The target is an archaeal tRNA intron endonuclease catalytic domain-containing protein.

Target sequence: MRFNLKNGRIFFRDRSLRNSLINEGYSVTGKKDFYLDPLEALYLVRERGAVLVYEGTELPSSELDRILGVDRRKYAVYRDLRKRGYSIGPDLYLRRENVAVKIFSPRDKLDNVKLSDFLAAIVDDDLDCTYFMVKCVDVSGEFNGFDDYFGEGVGEFSDQEKKNLHDDLVKRGCRVKSGLKFGTEFIAYVKRDEVHSRYMVKILRSGMEWIEIAGLARVAHGVKKVLLLALPGPDFLYFSITWFRP

Starting minibinder: MESFSDLFELPLSDREFDRFVRFLEAIEDDDRDEMRKAFSQMSSDLKEWVRSNYGDYLRYIEDLE

A model of the two together, with the target as the first chain:
Amino acid sequence: MRFNLKNGRIFFRDRSLRNSLINEGYSVTGKKDFYLDPLEALYLVRERGAVLVYEGTELPSSELDRILGVDRRKYAVYRDLRKRGYSIGPDLYLRRENVAVKIFSPRDKLDNVKLSDFLAAIVDDDLDCTYFMVKCVDVSGEFNGFDDYFGEGVGEFSDQEKKNLHDDLVKRGCRVKSGLKFGTEFIAYVKRDEVHSRYMVKILRSGMEWIEIAGLARVAHGVKKVLLLALPGPDFLYFSITWFRP
Amino acid sequence: MESFSDLFELPLSDREFDRFVRFLEAIEDDDRDEMRKAFSQMSSDLKEWVRSNYGDYLRYIEDLE
Repeated sequence: MRFNLKNGRIFFRDRSLRNSLINEGYSVTGKKDFYLDPLEALYLVRERGAVLVYEGTELPSSELDRILGVDRRKYAVYRDLRKRGYSIGPDLYLRRENVAVKIFSPRDKLDNVKLSDFLAAIVDDDLDCTYFMVKCVDVSGEFNGFDDYFGEGVGEFSDQEKKNLHDDLVKRGCRVKSGLKFGTEFIAYVKRDEVHSRYMVKILRSGMEWIEIAGLARVAHGVKKVLLLALPGPDFLYFSITWFRP
Repeated sequence: MESFSDLFELPLSDREFDRFVRFLEAIEDDDRDEMRKAFSQMSSDLKEWVRSNYGDYLRYIEDLE
């Protein structure tokens, strides 16, 4: 498998190879000359035995990320998910899951992140990838609002946002208790016959980092709960954060 | 306990993390024997953190000895 680098673009002319690569889910474009994204070419060279030629010289695989301008964290995520059999392109979109992958470092703050439905890829300095599915959720439960007004373990609120969150969860039909033993403001029950709460509920606050959210999601997974990240506002928005083990 | 951020600074193996999770499950279930077992299996660094942050729960299992 041989590709050519010219004028900042990666191309080849073998139609049989084009058809094979498209069948394997690569983003091949063009009609006479067939073009590859730099990210996919890098993967094919490093993992599939491809050769990239520049001005008659075979380029060494160790420098290709720099030469092609491919971000190392982006490549680490693409490689990891592709090797696990996910249908993923250079845009970091999981086609079967219908979700975008967004890359973060452990110390990145959530302050500047517009939360929506996405897969968070947390990539550390060793390029190890950990994944958390972020989904907007509609929180509702079976409890009567009056029954939960006197919820246990919530005492006086020193924090207006904590009070507002409690009141919103109760309004939505949740039974609410203190989440302090789990590192969150609250735990919440949604069904009357649940022995254990469904949710651990954490308020998103300024300065929170992905390392804390990821750790709480791992705790939630371990204790068979779902972590909810609650965004303060006129109405609370809730995002589930679930450990995704590809 | 208002934040787990300093817990996540500890270099915990998956096995150590699992022991901490078992300790939390035991607290929720009010299972003092499992609390004691999970705590005894922790590393020294994790035990120190748990003593600082869960002292009230540890009094129940220490009183049973």

All structures and binding outcomes here are computed predictions, not measurements.

The first mutant changes the binder from M to W at position 1, F to Y at 17, L to A at 24 and I to M at 27. Its predicted interface is far worse than that of the starting design. Originally, F17, L24 and I27 on binder helix 2 rest against the target's R218/V219, F182 and K181 respectively, while M1 grazes the target. The mutant has no reliable placement, and no single mutation can be blamed.

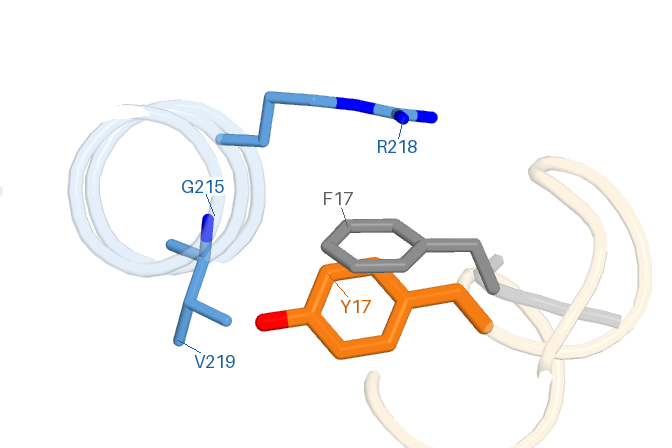
F to Y at position 17, overlaid on the earlier pose near target R218 and V219, with the old side chain gray, the new one orange and target residues blue. The close-ups each come from a single predicted structure, whose polar contacts are dashed; the description keeps to bonds found in a majority of the models.

Next comes V to L at position 21, and predicted binding drops. On helix 2, V21 sits against target G222, whereas leucine meets V219 instead. Glycine has no side chain, so the helices can approach closely here, which probably suits a compact residue.

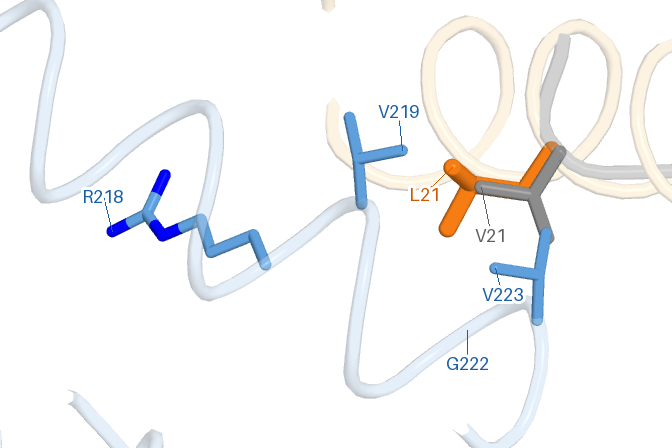
V to L at position 21, near target V219 and G222.

According to the prediction, F to K at position 8 makes the binder far worse at holding the target. F8, on helix 1, lies against target E212 and G215. Lysine could in principle pair with the glutamate, but no dependable pose emerges, suggesting that this spot needs a broad nonpolar surface.

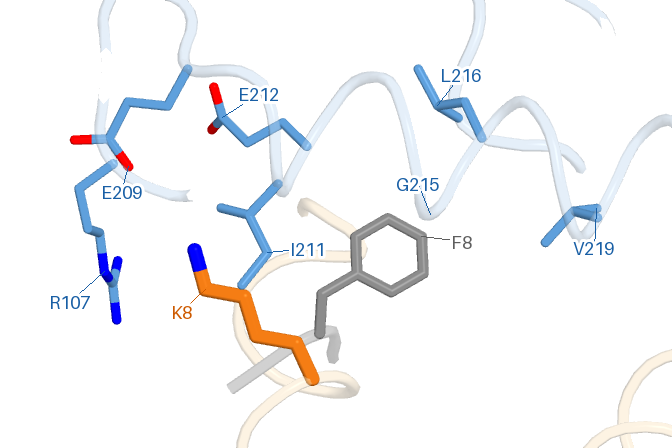
F to K at position 8, near target E212 and G215.

With F to A at position 4, modelled binding weakens. The helix 1 ring touches target F182, G183, L216 and V219, while alanine reaches just G215 and L216. Binder F8 shifts toward target A214 and R218, and both it and binder S3 lose hold of E212. A methyl group apparently cannot fill this hydrophobic site.

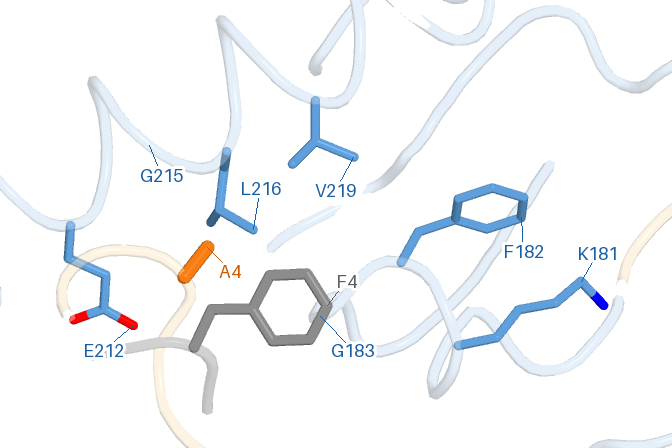
F to A at position 4, near target F182, G183, L216 and V219.

Changing F to L at position 17 is expected to make the binder bind worse. Leucine keeps the contact with target R218 but gives up V219, and binder F8 again leaves E212. Spanning both R218 and V219 seems to take the ring's reach.

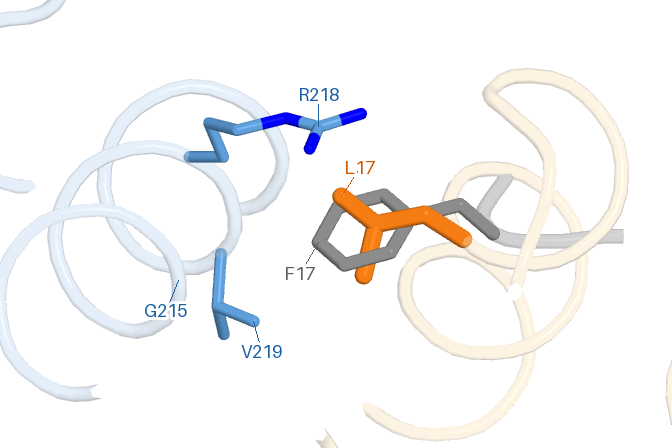
F to L at position 17, near target R218 and V219.

For E to R at position 25, the prediction is improved binding. On helix 2, E25 leans on target V223 and forms a salt bridge with K224. Arginine keeps only the V223 contact, and binder E9 ends up near the like-charged target E209. These contacts do not explain the gain. This mutant becomes the working design.

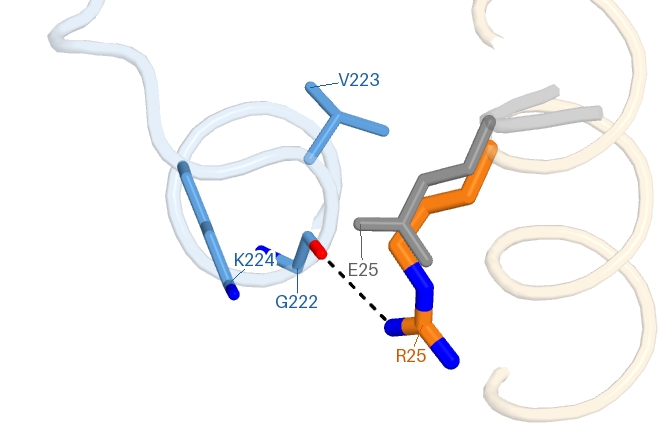
E to R at position 25, near target V223 and K224.

The next mutant combines E to S at position 2, L to Y at 24, E to L at 28 and Y to A at 57. Its modelled interface is far worse than the working design's, with no trustworthy pose. Beforehand, E2 hydrogen-bonds through the backbone with target K202, L24 and E28 both touch F182, and Y57 brushes K181. E28 also contacts H196 and pairs with K225. Leucine cannot make that salt bridge, one plausible cause among several.

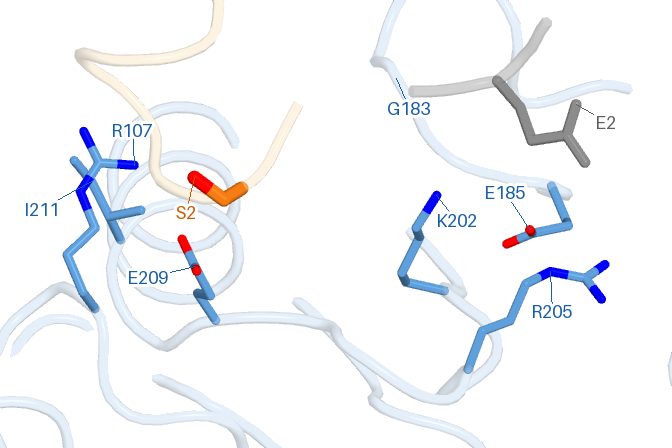
E to S at position 2, overlaid on the earlier pose near target E185 and K202.

With S to L at position 5 and V to T at 21, binding rises in the model. On helix 1, S5 only skims target E212, and leucine adds light touches to R107 and I211. Threonine, shaped much like valine, stays against G222. Binder M1, F8 and E9 gain packing against target L180, V219 and R107 respectively, and E9 no longer crowds E209, though binder E2 and S3 lose their hydrogen bonds. Better seating of helix 1 may be the reason, but neither mutation is tested alone. Both enter the working design.

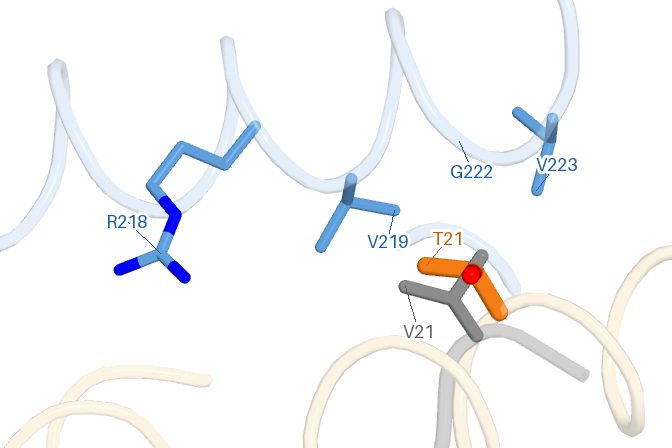
V to T at position 21, near target V219 and G222.

Together, F to L at position 8, F to W at 20, E to D at 28 and D to P at 29 are predicted to leave the binder far worse at holding the target. F8 has been covering target E212, G215, L216 and V219, with F20 at the edge of V219. E28 pairs with K225, and D29 hydrogen-bonds to H196. The mutant finds no convincing pose. Losing the ring at 8 or putting a helix-disrupting proline at 29 could each contribute.

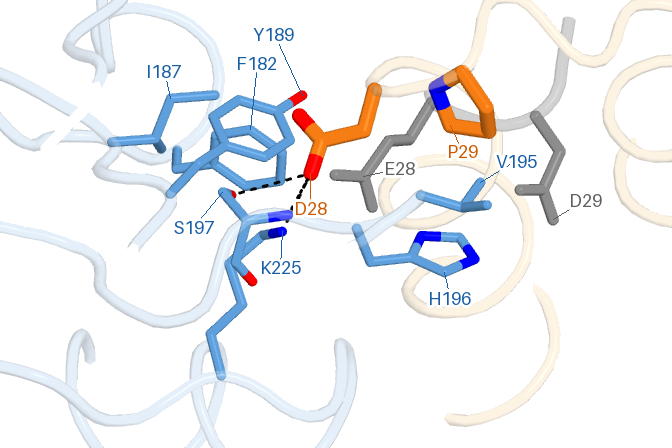
E to D at position 28 and D to P at 29, near target F182, H196 and K225.

With F to I at position 17 and E to D at 28, computed binding weakens sharply. Isoleucine loses target V219 and scarcely reaches R218. The shorter aspartate keeps F182 and K225 and gains a salt bridge to K181, but loses H196. Binder L24 also leaves target V223, while R25 settles against K224. The earlier leucine result makes position 17 a suspect, and the extra salt bridge does not rescue the pair.

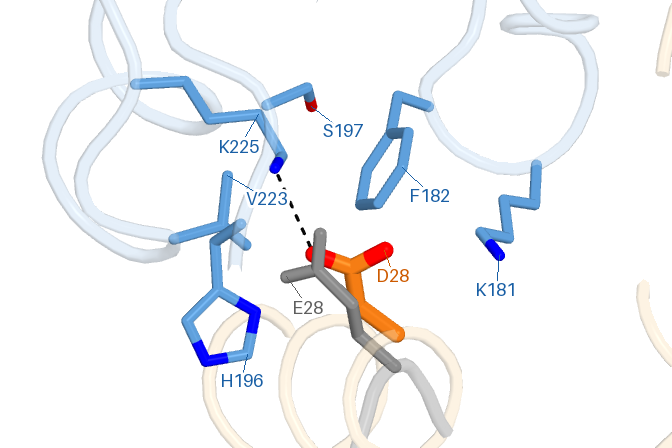
E to D at position 28, near target K181, H196 and K225.

Changing M to W at position 1, F to L at 4, E to P at 9 and R to E at 25 makes the design bind far worse in the prediction. The pose shifts, and residue 1 moves from target L180 to T130. L4 touches only G215, and P9 forfeits the salt bridge to R107. E25 regains K224 but lacks the hydrogen bond that R25 by now makes to the backbone of target G222. Binder F8 loses most of its partners. Helix 1 appears unseated, and new contacts along helix 2 do not compensate.

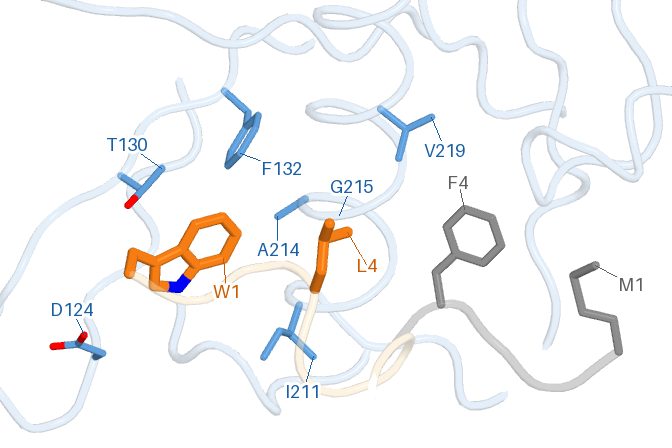
F to L at position 4 and M to W at 1, with the old binder overlaid on the new pose near target T130 and G215.

For F to Y at position 8, T to Y at 21, L to V at 24 and Y to Q at 57, the model gives severely impaired binding. No credible pose replaces the contacts of F8 around target G215, T21 on G222, L24 on F182 and V223, or Y57 beside K181. Burying a hydroxyl at 8 or crowding the glycine opposite 21 are possible causes that cannot be separated here.

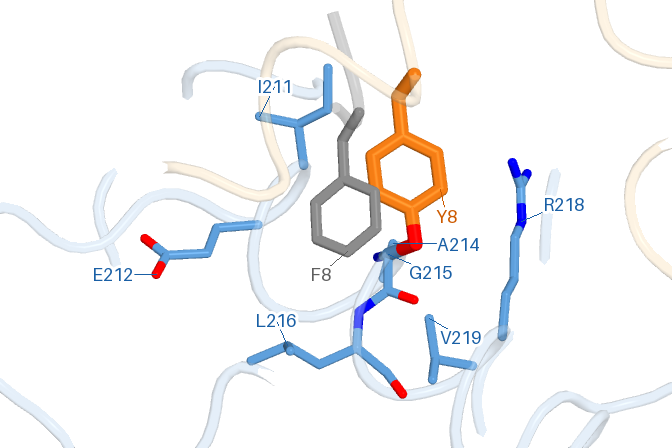
F to Y at position 8, near target E212, G215, L216 and V219.

Another mutant carries M to G at position 1, E to R at 48, G to P at 55 and L to I at 58. Its predicted interface is better than the working design's. Glycine gives up M1's contact with target L180, and the other positions, on binder helices 4 and 5, have no lasting target contact before or after. The contacts leave the gain unexplained, though an effect on the binder's own fold is possible. All four mutations join the working design.

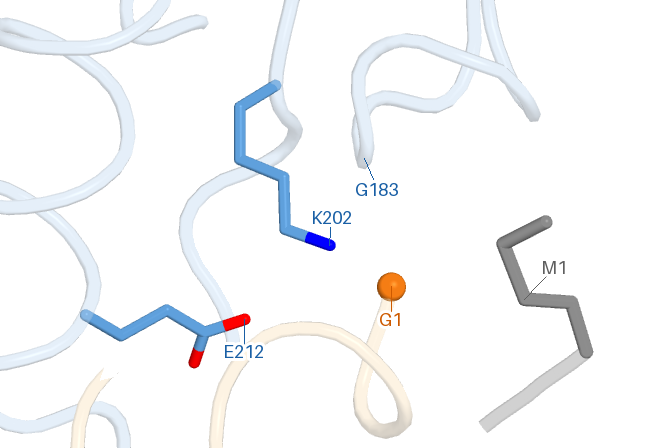
M to G at position 1, with the old binder overlaid on the new pose near target G183, K202 and E212.

With F to G at position 20 and D to E at 29, predicted binding drops steeply, and the placement becomes unreliable. F20 only grazes target V219, but a glycine there could destabilize helix 2. The longer glutamate might also spoil D29's hydrogen bond to target H196.

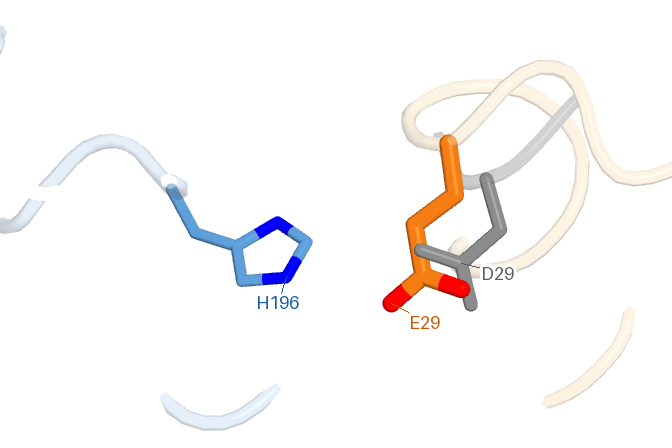
D to E at position 29, near target H196.

According to the model, F to G at position 4 leaves the binder far worse at holding the target. The ring's contacts with target F182 and G183 vanish, binder F8 loses L216 and V219, and binder E9 stops packing against R107. As with alanine, the damage spreads, suggesting that F4 anchors helix 1.

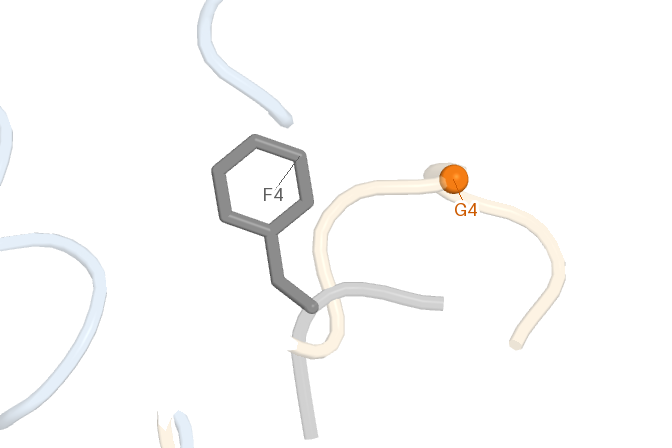
F to G at position 4, with the old binder overlaid on the new pose and no target residue close enough to draw.

The best design is therefore the working design with G1, L5, T21, R25, R48, P55 and I58. It has a confidently modelled interface and is predicted to bind far better than the start.

Final sequence: GESFLDLFELPLSDREFDRFTRFLRAIEDDDRDEMRKAFSQMSSDLKRWVRSNYPDYIRYIEDLE

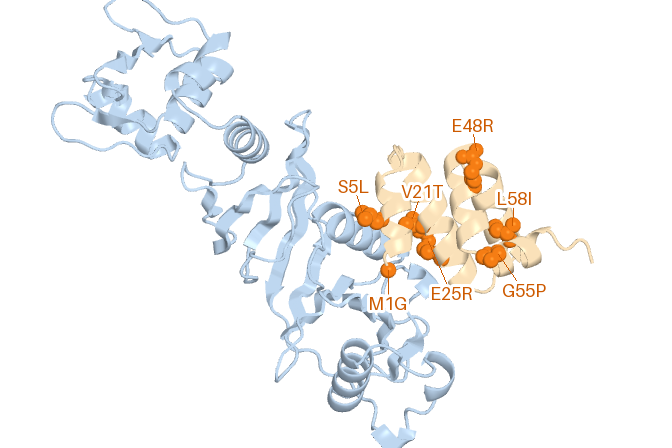
The final complex, with the target pale blue, the binder pale orange and side chains that differ from the start as orange spheres.

The predictions favor a binder with phenylalanines at 4, 8 and 17, covering target F182 and G183 and the helix face from E212 to V219. They favor a compact residue at 21 opposite target G222, and arginine over glutamate at 25 beside V223. Binder L24 adds nonpolar contact with F182 and V223, while I27 and Y54 meet K181.

Around this core, the favored design keeps E9, D14 and E28 paired with target R107, R218 and K225, and D29 hydrogen-bonded to H196, although none of these is tested alone. The predictions argue against shrinking the rings at 4 and 17, placing lysine at 8, lengthening the side chain at 21, or assuming that more salt bridges make a better interface.